Editing a nanobody against a bacterial acylphosphatase

The target was an acylphosphatase from the candidate phyla of bacteria, and the binder was a 126-residue nanobody.

Target sequence: MAMAKARAIVRITGEVQGVGFRNFTVRKARPLGLSGYVQNLRDGSVRAEIEGERDQIEKLLEILKTEGPGQIENLEVIWSDYLDEFTGFGIQM

Starting nanobody: QVQLVESGGGLVQAGDSLRLSCAASGRTSGLYFMAWFRQAPGKEREFVAAINLRLGILYYADSVRGRFTISKDNAKNTVNLRMNSLKSEDTAIYYCAATENGNATGVEDENYYDYWGQGTQVTVSS

Here is the predicted structure of the unmutated complex.
């Protein structure tokens, strides 16, 4: 069955800040029709909250892992309810 | 064929931790995802956590957010679920599941998985 809209709360660790990772994420998320944000955290990790079609969210995560700049050590996803909270996809400072 | 065997279930008190293991044997080289599901009495089986065995991406249900950790032991062909801060609502039979399908539309859908273990009981008393 096709998956409904979903929300992913994502935490990414590794060498992921200062390497162009947030811009890469925005560039890949927008063509997939995804909304949300990506943000550097003070502990060196990156957080994203992503809404859209579940299979497109999964595709984005695979792209980040295989094609993203830097080096991801861990990528964790919490599936949550779609809230239609975001317009567009961007960097949150 | 792939066989999955869960272990590590038991009776614990609320607030305790428990570690479940799932050993995969047989023709395991084709496996793409492994996951944990659980079924409480009177409820439908629900997704708990999954791991993409190829890429290492970890997935969790919101209900276990921050409490459970899925991991893979590469040396032993085993996937583990560490469960911290257990609550009575975590009481369930926990099932290990696996699939060779890398292009499914969602890892939280039980129909995505081809192989299932027998389940292991976790009971959390208050």
């Amino acid at each position: 069955m096709a998956m409904a809209k979903a929300r992913a709360i994502v935490r990414i660790t590794g060498e992921v800040q200062g390497v162009g990772f947030r811009n890469f994420t925005v560039r890949k998320a927008r063509p997939l029709g995804l909304s949300g944000y990506v943000q550097n955290l003070r502990d060196g990790s990156v957080r994203a909250e992503i809404e859209g079609e579940r299979d497109q969210i999964e595709k984005l995560l695979e792209i980040l892992k295989t094609e993203g700049p830097g080096q991801i050590e861990n990528l964790e996803v919490i599936w949550s309810d779609y809230l239609d909270e975001f317009t567009g996809f961007g960097i949150q400072m | 064929q792939v066989q999955l065997v869960e272990s590590g279930g038991g009776l614990v008190q609320a607030g305790d931790s428990l570690r479940l293991s799932c050993a995969a044997s047989g023709r395991t080289s084709g496996l793409y995802f492994m996951a944990w599901f659980r079924q409480a009495p009177g409820k439908e089986r629900e997704f708990v956590a999954a791991i993409n065995l190829r890429l290492g991406i970890l997935y969790y249900a919101d209900s276990v957010r921050g409490r459970f950790t899925i991991s893979k032991d590469n040396a032993k062909n085993t996937v583990n679920l560490r469960m911290n801060s257990l609550k009575s609502e975590d009481t369930a039979i926990y099932y290990c599941a696996a699939t060779e399908n890398g292009n499914a539309t969602g890892v939280e859908d039980e129909n995505y998985y081809d192989y299932w273990g027998q389940g292991t009981q976790v009971t959390v008393s208050s």

The site spanned a helix, from the target's Arg54 to Thr66, and neighbouring strand residues, chiefly Asn74 to Trp79. The nanobody met it with CDR2, the adjoining framework and CDR3. Numbering is sequential along each chain, with no antibody scheme applied.

All structures and outcomes here were computed, and none was measured. Each candidate was built on the best design so far, called the template, and compared with it.

Candidate 1 made the edits A104H and V107Y in CDR3. Ala104 had only brushed the target's Glu58, and Val107 had grazed Glu58 and Trp79. The edits presumably left binding on par with the template, which stayed in place. His104 packed against Glu58, while Tyr107 hydrogen-bonded to the target's Arg54, Glu58 and Trp79. Burying polar groups may have cost as much as the new bonds returned.

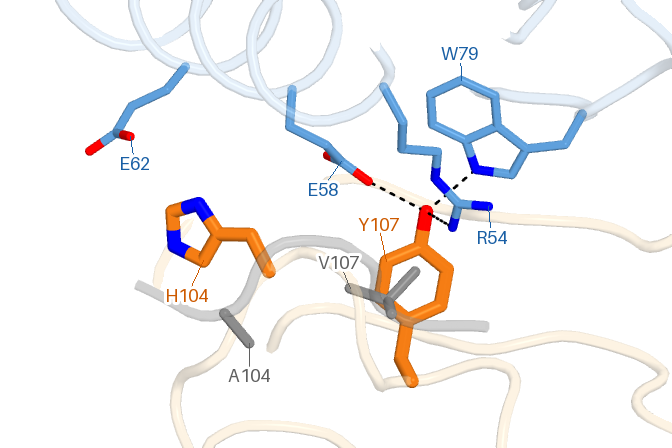
V107Y and A104H near the target's Arg54, Glu58 and Trp79, with old side chains gray, new ones orange and target residues blue. Dashes in these pictures mark polar contacts in a single prediction; the text counts only contacts that most of the models share.

Candidate 2 combined Y59M in CDR2 with V107S. Tyr59 had rested against the target's Val77 and Trp79, while Val107 lay at the fringe of Glu58 and Trp79. The predicted binding call was unchanged, and neither edit was kept. Met59 made only glancing contact with the strand, but Ser107 gained a backbone hydrogen bond to Glu58, so a loss and a gain may have cancelled.

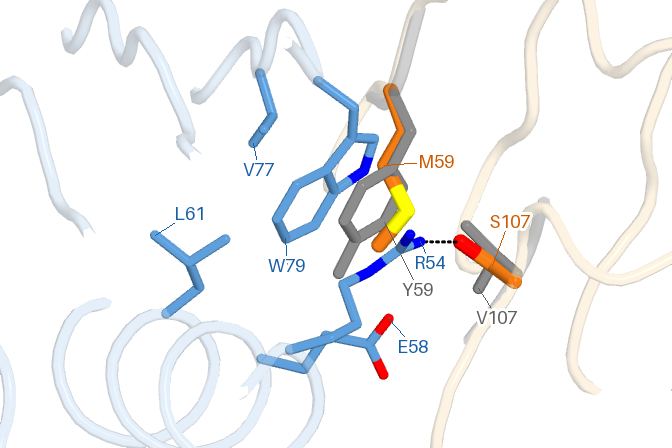
Y59M and V107S beside the target's Glu58, Val77 and Trp79.

Candidate 3 carried L55P and L58M in CDR2. Leu55 had packed against the target's Glu62 and Thr66, with a backbone hydrogen bond to Lys65. Leu58 had paired its backbone with the target's Leu75 and Val77 and leaned on Glu76. With both edits, the binder was expected to grip far more loosely, and they were dropped. No reliable pose emerged. Proline may have distorted the loop, though methionine's share could not be separated.

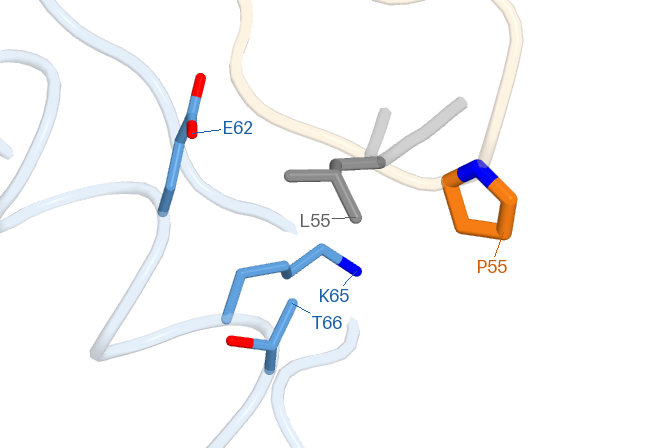
L55P, overlaid on the template's pose, near the target's Glu62, Lys65 and Thr66.

Candidate 4 tried L55I and L58I, changing the same leucines against the target's helix and strand. Predicted engagement was impaired, so the leucines stayed. Both isoleucines preserved the backbone hydrogen bonds and packing, and Ile55 also packed against the target's Lys65. The contacts did not explain the loss.

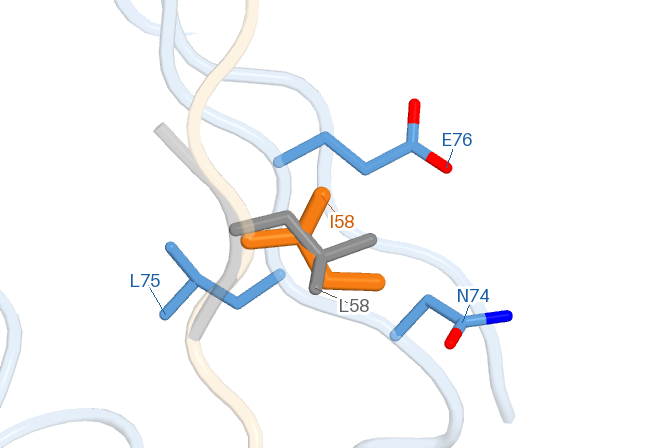
L58I beside the target's Asn74, Leu75 and Glu76.

Candidate 5 introduced G102P in CDR3, where glycine had made no lasting contact with the target. Modelled binding improved, and this became the template. Pro102 made no lasting contact either. Replacing the most flexible residue with the most constrained may have helped hold the loop in a shape suited to the site.

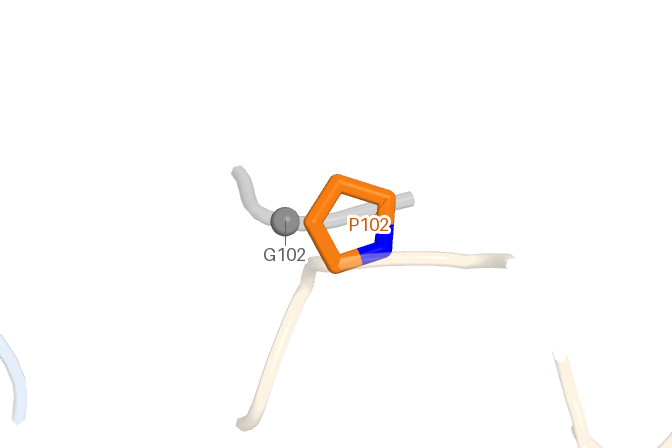
G102P, with no target residue close enough to be drawn.

Candidate 6 made the edit L58H. In the new template, Leu58 packed against the target's Asn74 and Glu76 and still paired with Leu75 and Val77. Histidine presumably made the binder far inferior, and it was discarded. The complex could not be modelled with confidence. Although histidine can form the same backbone bonds, its polar ring may have fitted poorly here, suggesting that the side chain mattered too.

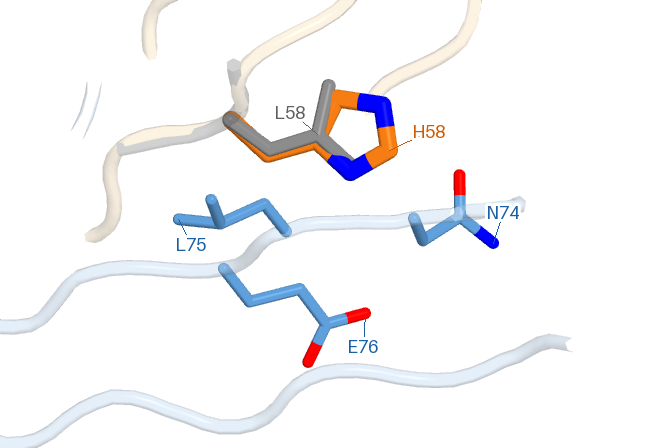
L58H, overlaid on the template's pose, near the target's Asn74, Leu75 and Glu76.

Candidate 7 paired G106H with E108D in CDR3. Gly106 had no steady partner on the target, and Glu108 formed a salt bridge with the target's Arg54. The computed binding call was an improvement, and both edits joined the template. His106 likewise lacked a steady partner, while Asp108 kept the bridge with a shorter side chain. Losing a glycine could have steadied the loop, or the shorter acid could have fitted better, but neither edit was tested alone.

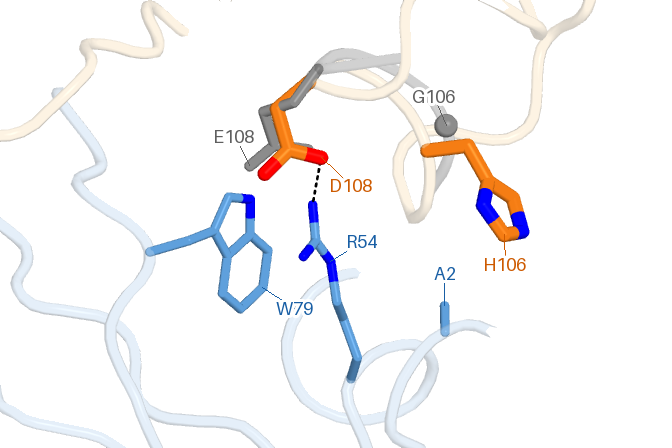
E108D and G106H near the target's Arg54 and Trp79.

Candidate 8 combined V107A and D108Q. Val107 had lightly touched the target's Arg54 and Trp79, and Asp108 held the bridge to Arg54. The edited binder was predicted to grip about as tightly as the template, which was retained. Ala107 lost contact, the bridge disappeared, and the binder's Thr105 lost its backbone hydrogen bond to Arg54. However, the target's Trp79 gained packing from Gln108 and Tyr59 and a backbone bond from Tyr60. These may have compensated, even with the binder's Arg65 now near the like-charged Arg47 of the target.

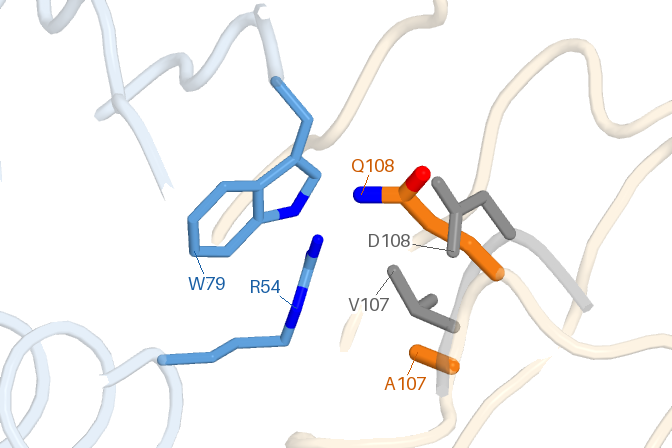
D108Q and V107A beside the target's Arg54 and Trp79.

Candidate 9 tested Y59L. In this template, Tyr59 hydrogen-bonded to the target's Glu58 and packed against both Glu58 and Val77. Engagement was predicted to be severely impaired, so tyrosine stayed. No dependable pose was found. Leucine lacks the reach and hydroxyl that linked helix to strand. Methionine had been tolerated in candidate 2, but with a second edit and in a template without that hydrogen bond.

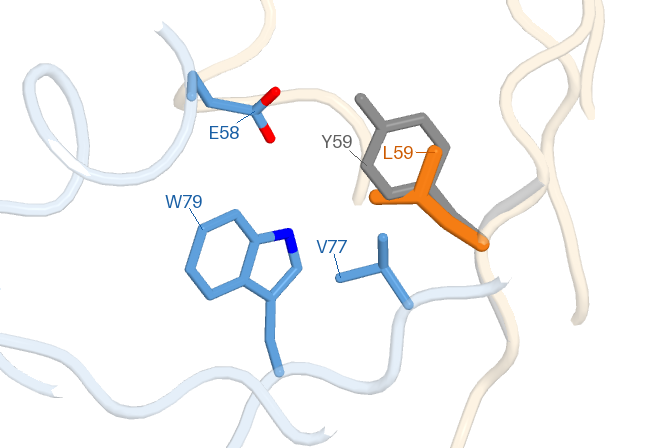
Y59L, overlaid on the template's pose, near the target's Glu58, Val77 and Trp79.

Candidate 10 made the edit D108N, replacing the salt-bridge partner of the target's Arg54 with a neutral residue of similar shape. Predicted binding suffered, and Asp108 was kept. Asn108 still hydrogen-bonded to Arg54, so the charge itself probably helped. Unlike the longer glutamine in candidate 8, asparagine found no packing on Trp79 to offset the loss.

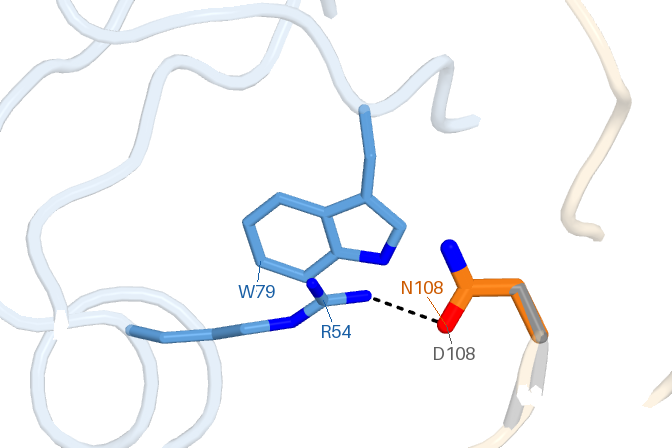
D108N beside the target's Arg54 and Trp79.

Candidate 11 carried I57A in CDR2 and D108G. Ile57 had packed against the target's Leu61, and Asp108 had paired with Arg54. The edits presumably left the binder far inferior to the template, and both were set aside. The nanobody adopted a different pose, with Ala57 making no steady contact and Gly108 just grazing the target's Ile78. Removing a hydrophobic contact and a salt bridge together probably left too little to fix the orientation.

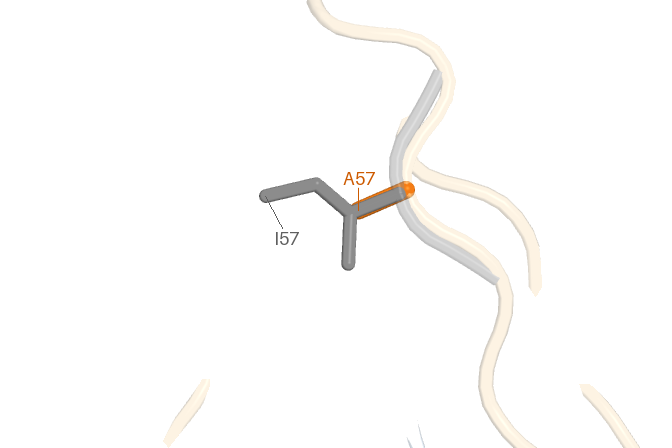
I57A, with the template overlaid on the candidate's pose and no target residue close enough to be drawn.

Candidate 12 tried I57L and D108E at those same contacts with the target's Leu61 and Arg54. The predicted binding call was greatly weakened, and the template stood. No trustworthy pose resulted, although both edits were conservative. Glutamate had bridged to Arg54 in earlier templates, which cast suspicion on leucine's different branching, but it might also have suited the altered CDR3 less well.

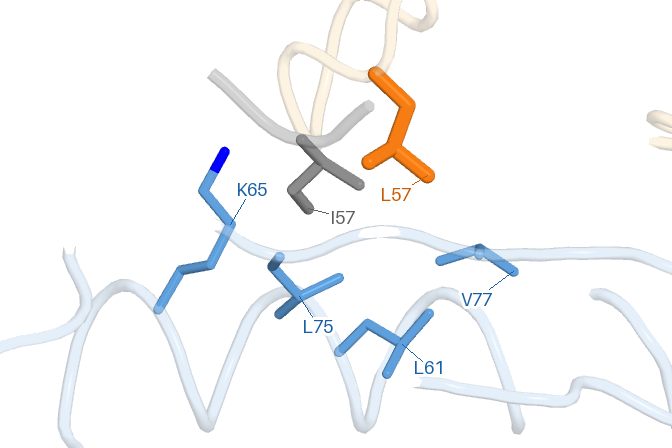
I57L beside the target's Leu61, Lys65, Leu75 and Val77.

Candidate 13 introduced D108K, reversing the charge that faced the target's Arg54. The binder was expected to hold on far more loosely, and the edit was dropped. Its placement on the target became uncertain. Lysine would have both removed the attraction and brought two positive charges together, plausibly explaining why it fared worse than neutral asparagine.

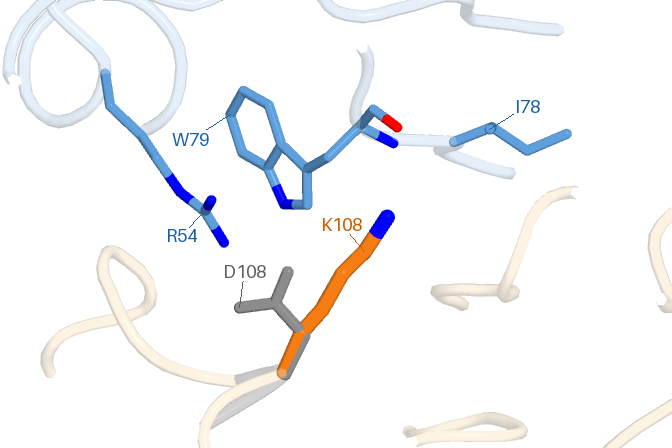
D108K, overlaid on the template's pose, near the target's Arg54, Ile78 and Trp79.

Candidate 14 made the edit Y59R, where tyrosine spanned the target's Glu58 and Val77. Modelled engagement was badly impaired, and tyrosine again remained. There was no convincing pose. Arginine could in principle pair with Glu58, but a flexible, charged chain was probably a poor substitute for a ring lying against hydrophobic Val77.

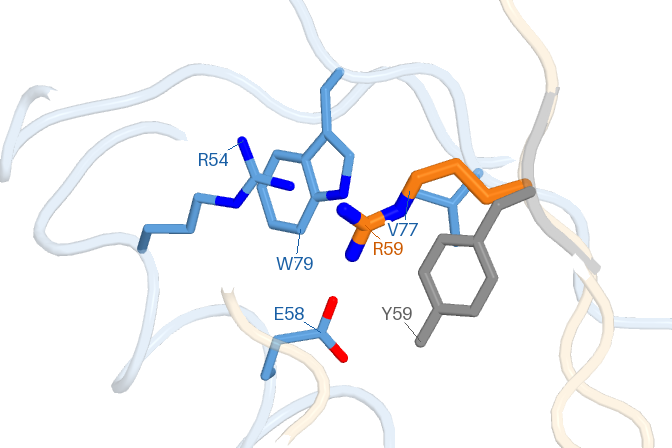
Y59R, overlaid on the template's pose, near the target's Glu58, Val77 and Trp79.

Candidate 15 tested L58P. Leu58 packed against the target's Glu76 and shared backbone hydrogen bonds with Leu75 and Val77. Predicted binding suffered heavily, so the edit was not kept. The binder settled into no reliable position. Proline has no backbone NH to donate and fits poorly within a strand, so it probably broke the pairing.

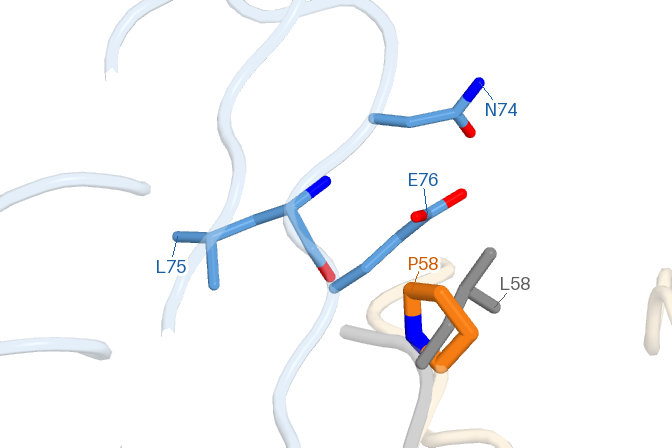
L58P, overlaid on the template's pose, near the target's Asn74, Leu75 and Glu76.

Candidate 16 combined Y59F and D108T, removing the hydroxyl that bonded to the target's Glu58 and the charge that paired with Arg54. The edits presumably made the binder far inferior, and neither was adopted. Phe59 only skimmed the target's Trp79, Thr108 had no steady partner, and the binder's Thr105 lost its hold on Arg54. The binder's Tyr60 gained a backbone bond to Trp79, apparently too little to replace the lost helix contacts. Neither edit could be blamed alone.

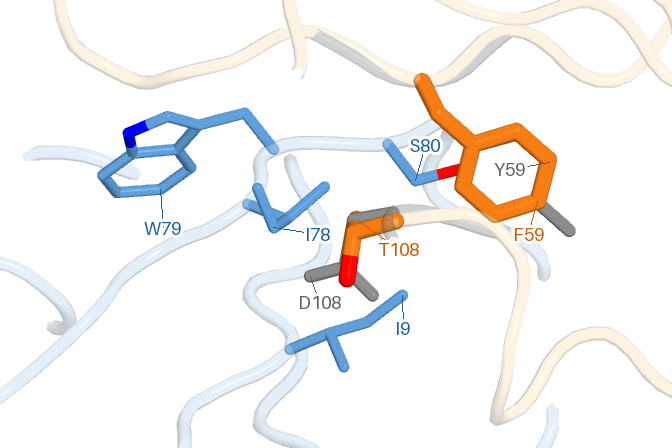
Y59F and D108T, with the template overlaid on the candidate's pose, near the target's Ile78, Trp79 and Ser80.

The best design overall was candidate 7, carrying G102P, G106H and E108D. Its interface was modelled with confidence, and it was predicted to bind far better than the starting nanobody.

Final nanobody: QVQLVESGGGLVQAGDSLRLSCAASGRTSGLYFMAWFRQAPGKEREFVAAINLRLGILYYADSVRGRFTISKDNAKNTVNLRMNSLKSEDTAIYYCAATENPNATHVDDENYYDYWGQGTQVTVSS

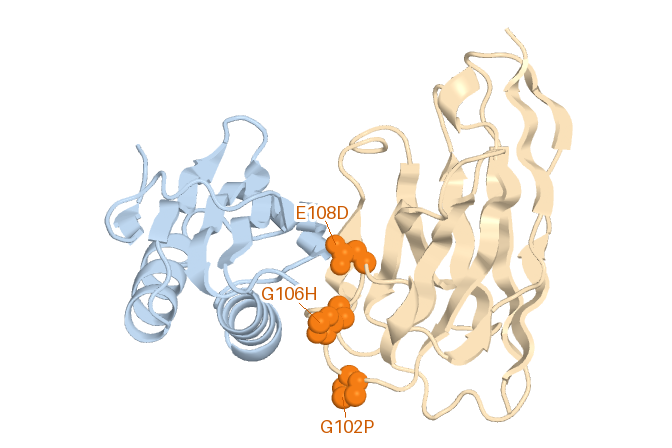
The final complex, with the target pale blue, the binder pale orange and side chains that differ from the start shown as orange spheres.

Against this target, the predictions favored a binder that held strand and helix together. The binder's Leu58 paired with the target's Leu75 and Val77, Tyr60 extended that backbone pairing, and Arg65 packed against Ile78. Position 58 did best as leucine, and histidine and proline were strongly disfavored. The binder's Tyr59 supplied a ring for Val77 and a hydroxyl for Glu58, which neither leucine nor arginine replaced. Its Leu55 and Ile57 packed against the target's Glu62 and Leu61, and even conservative changes there fared poorly, though always alongside a second edit.

In CDR3, the predictions favored a short acid at position 108 facing the target's Arg54, with Ala104 and Thr105 against the helix. A positive charge at 108 was one to avoid, and a neutral residue broke even only when new contacts formed with Trp79. Varying position 107, always with another edit, brought no gain. Proline at 102 was favored despite having no steady contact, suggesting that this site rewarded a well-shaped loop as well as the residues that touched it.